The target is an RHS repeat domain-containing protein from Gammaproteobacteria.

Target sequence: DHSGRLIQRVDALGHSVEFGYDAYGRLLHLSNENHERYCFEWDALDRLLAQQDLDGSGRIYQYNPLDDVTAIHHIPAPNAEPELDGKDSAEPHTPLVHHFERDALGRLIRKRTDDGITEYAYDNADNLLAISFTDNQGDQQRLDYSYD

Starting minibinder: SAVEKARKLFEQLVEAGVITREELEEAFEKALAEWLASGNKTALSLKSKILAWVMEGRIERERRER

Modelled complex:
């Protein structure tokens, strides 16, 4: 291992995973045997700032001072093939942003996305009682849960 | 504790739908075992191990589906 860190794992079938790290020991990438990579970025407070998945899609994370995730920017894979003049298009997919709100106890109470708002209700024992989704036209769907 | 601090991110990723509960619990079990055997018992080290195991699990599932 480089600096006591795992840099490669090979299973009994010969499939391999390779790991790359920065100077601080933070995981920067993970590659399969076909050299396709998951990639990661970290901020100065050792929090995961960004990741890129094998298909080129990605996520960027935002935090509050308590290290709660408050937003995720989802960057879609460049899977479209827009053919304007035979070059790669400069027409990137618009990132989707999910926002997260928590109550004073740190429990997730609202998730806001481009397609609507999801709300979560809890009892005093932290059991999830209900999930409500309200779409952009105001139509609501609700699931209720019961506990012994 | 370092374990609670490291796990917090991934709990929130489960809540956000980025990873599944099954993915987290499988990865955490493996990461914790490696972390306890290591000489570097920081929250950062454990975060990196959990992240690595989550991604390995996805690679393994992808291999099976092909």
């Amino acid at each position: 291992d480089h600096s006591g860190r795992l840099i490669q794992r090979v299973d009994a079938l010969g499939h391999s995973v390779e790991f790359g790290y920065d100077a601080y020991g933070r995981l920067l990438h993970l590659s399969n045997e076909n050299h396709e990579r998951y990639c990661f970025e970290w901020d100065a407070l050792d929090r995961l700032l960004a990741q890129q998945d094998l298909d080129g899609s990605g996520r960027i994370y935002q935090y509050n001072p308590l290290d709660d995730v408050t937003a995720i920017h989802h960057i879609p894979a460049p899977n479209a093939e827009p053919e304007l003049d035979g070059k790669d298009s400069a027409e990137p997919h618009t990132p989707l942003v999910h926002h997260f709100e928590r109550d004073a106890l740190g429990r997730l109470i609202r998730k806001r996305t481009d397609d609507g708002i999801t709300e979560y209700a809890y009892d005093n024992a932290d059991n999830l009682l209900a999930i409500s989704f309200t779409d952009n036209q105001g139509d609501q769907q609700r699931l209720d849960y019961s506990y012994d | 504790s370092a374990v609670e601090k490291a796990r917090k991110l991934f709990e929130q990723l489960v809540e956000a739908g980025v990873i599944t509960r099954e993915e987290l619990e499988e990865a955490f079990e493996k990461a914790l075992a490696e972390w306890l055997a290591s000489g570097n018992k920081t929250a950062l080290s454990l975060k990196s191990k959990i992240l690595a195991w989550v991604m390995e699990g996805r690679i393994e599932r992808e291999r099976r589906e092909r």

All structures and outcomes here were computed rather than measured, so every statement about binding rests on a predicted interface.

## Step 1: Positions 16 and 44

A16W+L44K was computed to be unfavorable. In the binder's first helix, Ala16 had rested on target Phe100, whereas the much larger tryptophan lay against target Val69 through Ile72. Nearby, binder Gln12 lost its hydrogen bond to target Asp68. Lys44, in the third helix, kept leucine's contacts with target Arg26 and Asp46, making position 16 the likelier, though unproven, cause.

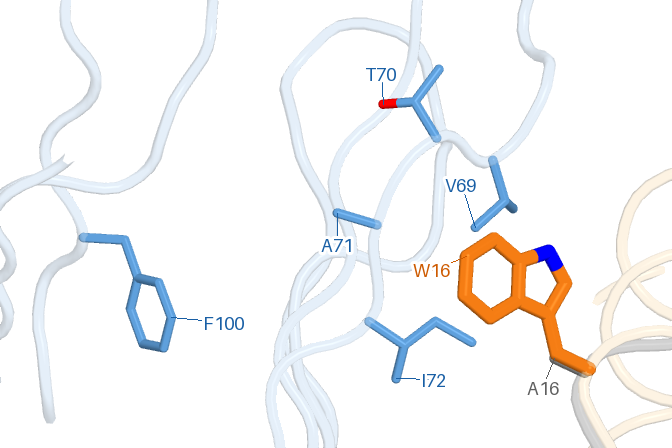
A16W beside target Val69, Thr70, Ala71, Ile72 and Phe100, with the old side chain gray, the new one orange and the target's residues blue. Dashes in these pictures mark polar contacts in a single prediction; the description keeps to bonds found in a majority of the models.

## Step 2: Position 45

S45N was computed to be neutral, and the parent stayed. Neither serine nor asparagine made lasting contact with the target from this spot on the third helix.

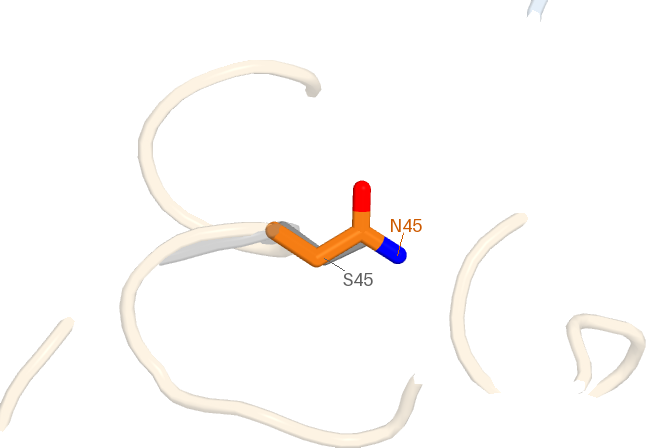
S45N, with no target residue close enough to draw.

## Step 3: Position 15

The charge reversal E15K was computed to be unfavorable. Glu15, on the binder's first helix, had formed a salt bridge with target Arg102. Lysine found no steady partner, presumably repelled by that arginine. Binder Gln12 also lost its hydrogen bonds to target Asp68 and the Val69 backbone, suggesting that these polar contacts support one another.

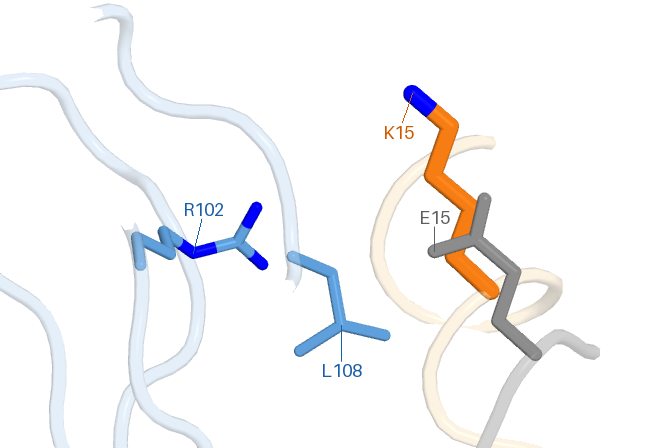
E15K with target Arg102 and Leu108.

## Step 4: Positions 12, 51, 59 and 62

Together, Q12S+L51K+I59R+E62L were computed to be strongly unfavorable, and the binder could not be placed reliably. In the parent, Leu51 had nestled against target Leu27, Phe40 and Trp42, and Ile59 against target Leu30, Asn32 and Tyr38. Putting charges on these largely nonpolar surfaces was probably costly, as was shortening the hydrogen-bonding Gln12, but the effects could not be separated.

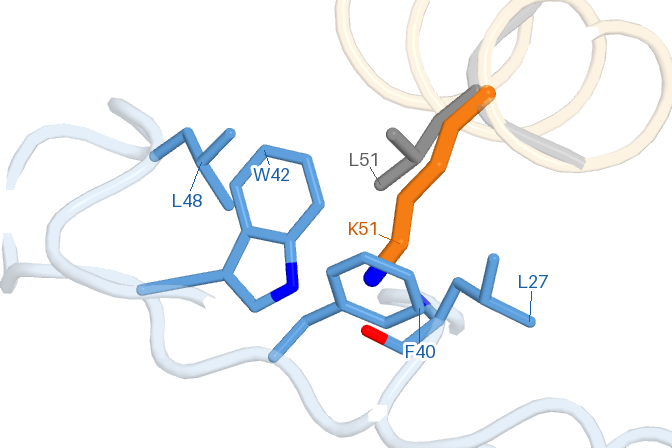
L51K, laid onto the parent's pose, with target Leu27, Phe40, Trp42 and Leu48.

## Step 5: Positions 13, 16, 48 and 63

L13V+A16R+S48T+R63Y was computed to be highly unfavorable, leaving no trustworthy pose. Binder Leu13 had leaned on target Tyr61, and Ala16 on Phe100. Along the third helix, Ser48 had hydrogen-bonded to the target's Leu27 backbone, while Arg63 paired with target Glu33. Tyrosine cannot replace that charge, and bulk at 16 or 48 may have crowded the interface.

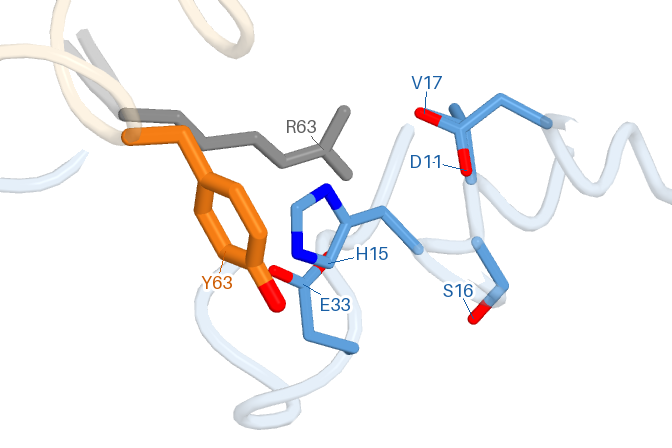
R63Y, laid onto the parent's pose, with target Asp11, His15, Ser16, Val17 and Glu33.

## Step 6: Positions 16 and 63

A16G+R63I was computed to be unfavorable as well. Without alanine's methyl group, binder Gly16 only grazed target Phe100 and Lys111. Ile63 still lay against target His15 but gave up arginine's salt bridge to Glu33 and hydrogen bond to the Ser16 backbone. Either loss could account for the result.

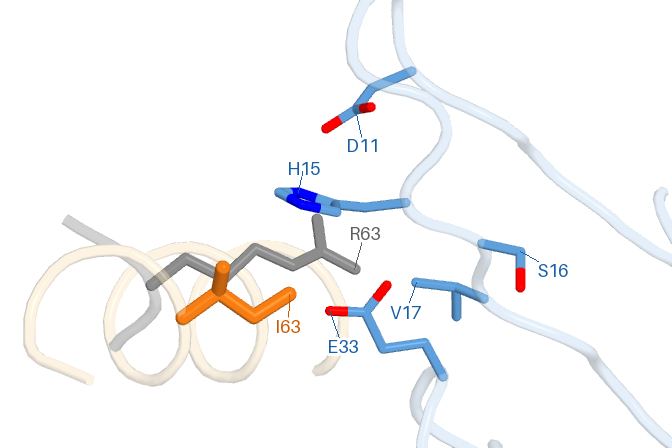
R63I with target Asp11, His15, Ser16, Val17 and Glu33.

## Step 7: Positions 8, 15, 47 and 51

The combination K8R+E15S+K47R+L51E was computed to be severely unfavorable, with no dependable binding mode. The lysine-to-arginine changes preserved charge, but Ser15 could not form a salt bridge with target Arg102. Glu51 brought a carboxylate to the position that had faced target Leu27, Phe40 and Trp42, where shedding its water would be expensive. That is a plausible culprit, though it was not tested alone.

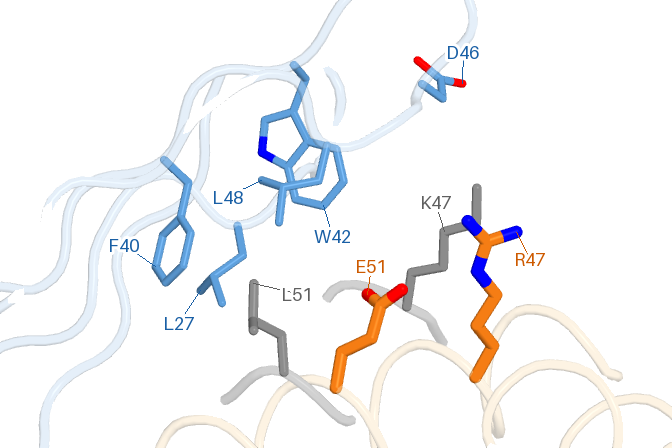
L51E and K47R with target Leu27, Phe40, Trp42, Asp46 and Leu48.

## Step 8: Position 58

R58Q was computed to be favorable and became the parent. Arg58, on the third helix, had only brushed target Tyr38, and glutamine made no lasting contact. Elsewhere, binder Leu44 picked up target Tyr24 and binder Leu51 reached target Leu48. The helix may have seated better, but the contacts at 58 do not explain the gain.

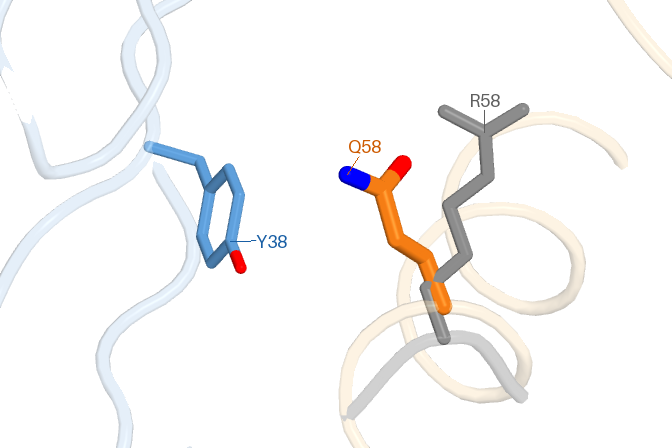
R58Q with target Tyr38.

## Step 9: Positions 8 and 18

K8R+V18G was computed to be unfavorable. Binder Arg8 kept the salt bridge to target Asp68 and the hydrogen bond to the Leu66 backbone, adding another to Asp67. In the loop after the first helix, Gly18 traded valine's packing against target Arg59 for a backbone hydrogen bond. Binder Gln12 lost its hydrogen bond to Asp68, so the new bonds apparently did not make up for what was disturbed.

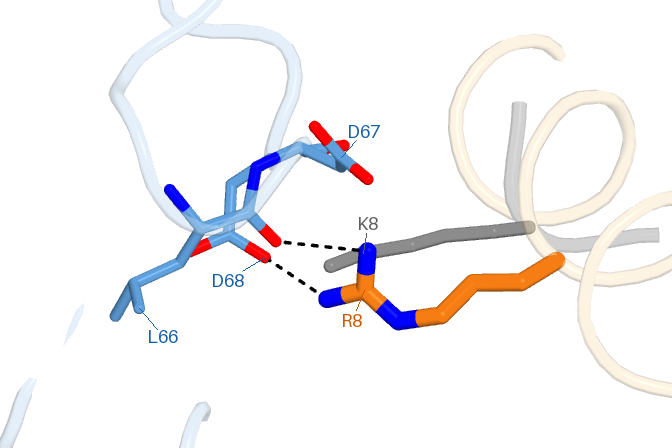
K8R with target Leu66, Asp67 and Asp68.

## Step 10: Positions 15 and 63

Shortening two side chains with E15D+R63T was computed to be unfavorable. Binder Asp15 still paired with target Arg102. Thr63 hydrogen-bonded to target Asn32 but lost arginine's contacts with His15 and Glu33, and the packing gained in step 8 disappeared. This pointed toward position 63 without isolating it.

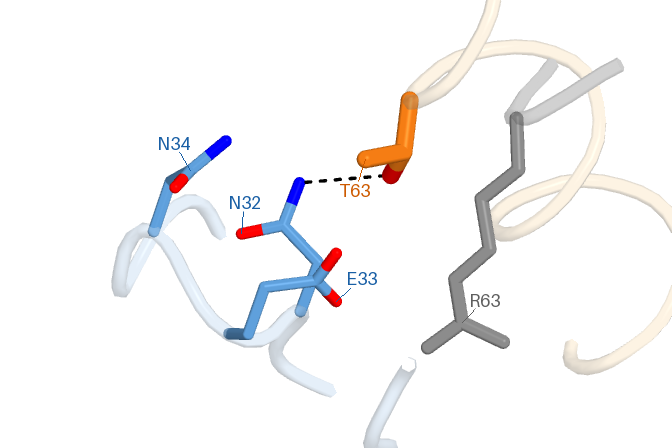
R63T, with the old binder laid onto the new pose, near target Asn32, Glu33 and Asn34.

## Step 11: Position 53

On its own, W53Y was computed to make little difference and was not kept. Trp53, on the third helix, had lain against target Arg9, while tyrosine lay against target Leu6. Binder Ala52 gained contact with target Leu27, but binder Glu34 lost its salt bridge to Arg9. The gains and losses seem to have canceled.

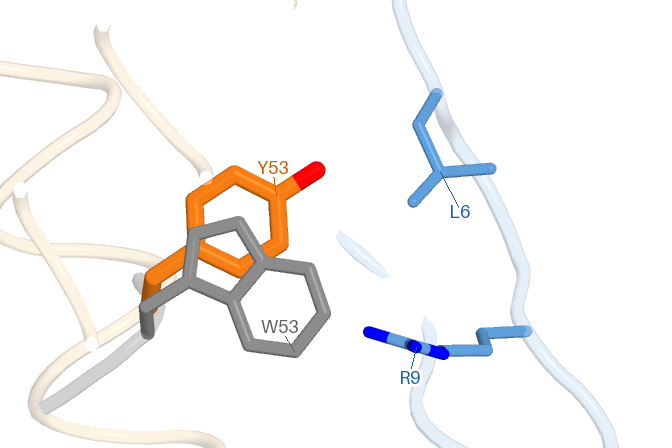
W53Y with target Leu6 and Arg9.

## Step 12: Positions 18, 40, 55 and 56

V18I+N40D+M55K+E56L was computed to be favorable, and all four changes entered the parent. Binder Lys55 kept methionine's packing on target Leu30, Tyr38 and Phe40 and added a salt bridge to target Asp53. Lysine suits such a site because its hydrocarbon stem can cover rings while its tip reaches an acid. Leu56 gave up glutamate's salt bridge to target Arg9 but offered a nonpolar surface to Arg9 and Val17. In the binder's loops, Ile18 touched the target only lightly and Asp40 had no steady partner, so the helix changes were the likelier contributors.

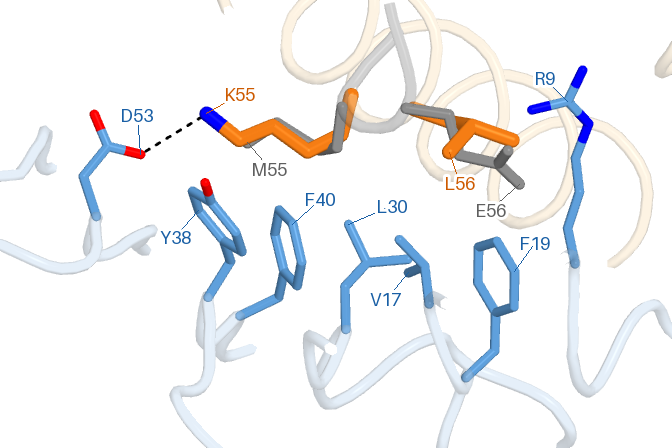
M55K and E56L with target Arg9, Val17, Phe19, Leu30, Tyr38, Phe40 and Asp53.

## Step 13: Positions 49 and 53

K49F+W53Y was computed to be favorable and was carried forward. Binder Lys49 had merely skimmed target Gly4 and Arg5, whereas phenylalanine settled against target Tyr21. Tyr53 now hydrogen-bonded to target Arg9 and packed against Phe19, and binder Ser48 gained packing with target Tyr21, Arg26 and Leu27. Since W53Y had been neutral alone, Phe49 may have made the difference, but the parent had also changed in between.

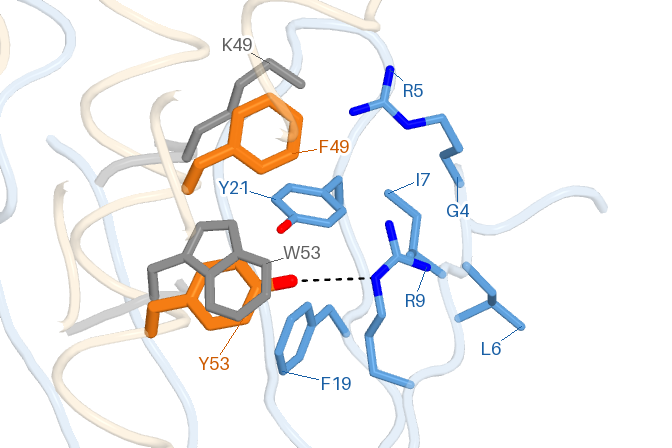
W53Y and K49F with target Gly4, Arg5, Leu6, Ile7, Arg9, Phe19 and Tyr21.

## Step 14: Positions 51 and 56

L51Y+L56N was computed to be very unfavorable, and no credible pose emerged. Binder Leu51 had fitted among target Leu27, Phe40, Trp42 and Leu48, where tyrosine may be too large and its hydroxyl too polar. Asn56 removed leucine's nonpolar cover for target Val17 and Phe19. Either change could have unseated the third helix.

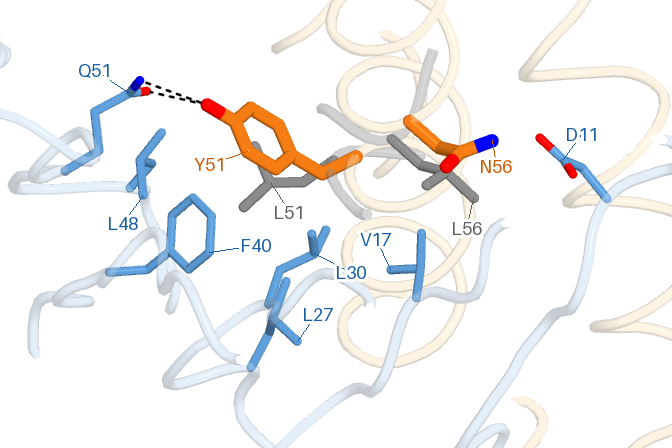
L51Y and L56N with target Asp11, Val17, Leu27, Leu30, Phe40, Leu48 and Gln51.

## Step 15: Position 37

The single change A37R was computed to be strongly unfavorable. Ala37, in the binder's second helix, had no regular target partner. With arginine the binder adopted a different pose, in which the new side chain just reached target Asp11. The contacts do not explain so large an effect.

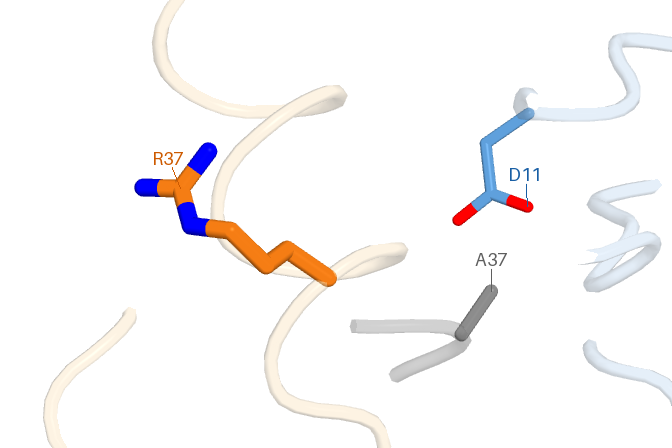
A37R, with the old binder laid onto the new pose, near target Asp11.

## Step 16: Position 45

S45G was computed to be essentially neutral, so serine stayed. Both residues only brushed target Gly25, consistent with this binder position lying at the rim of the interface.

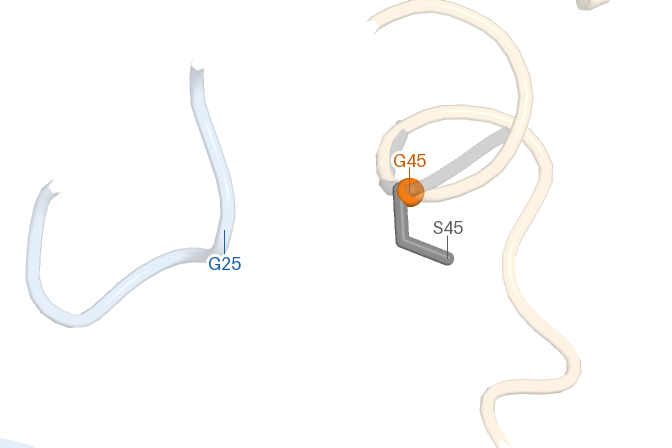
S45G with target Gly25.

## What the target wants

The best design came from step 13 and carried V18I+N40D+K49F+W53Y+M55K+E56L+R58Q. Its interface was confidently modeled and predicted to be far better than the starting one.

Final sequence: SAVEKARKLFEQLVEAGIITREELEEAFEKALAEWLASGDKTALSLKSFILAYVKLGQIERERRER

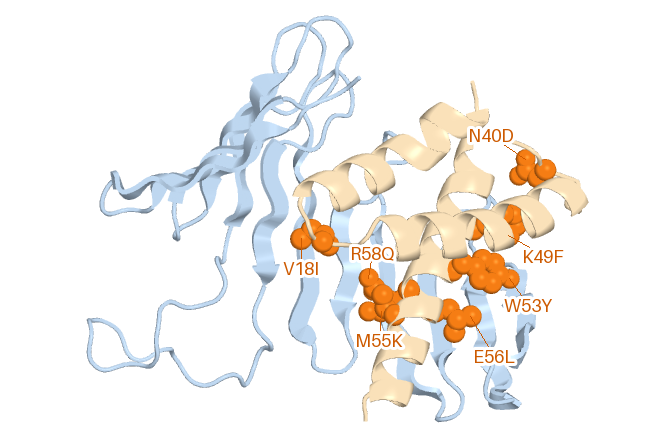
The final complex, with the target pale blue, the binder pale orange and side chains that differ from the start as orange spheres.

The predictions favor a third helix that covers the target's nonpolar strand residues: binder Leu51 against Leu27, Phe40 and Trp42, Leu56 against Val17 and Phe19, and Ile59 against Leu30 and Tyr38. Binder Ser48 and Ala52 fit close against the target, with aromatics at 49 and 53 meeting its Tyr21 and Phe19. Long basic side chains suit the edges, where binder Lys55 pairs with target Asp53, and Arg63 with target Asp11 and Glu33.

On the first helix, they favor a polar network, with binder Lys8 and Gln12 engaging target Asp68 and an acid at 15 facing target Arg102. Alanine at 16 suits target Phe100.

Single changes argue against lysine at binder position 15 and arginine at 37, while 45 was tolerant. Less certainly, because the changes came in groups, the predictions disfavor charged or bulkier residues at 51, resizing Ala16, and removing Arg63.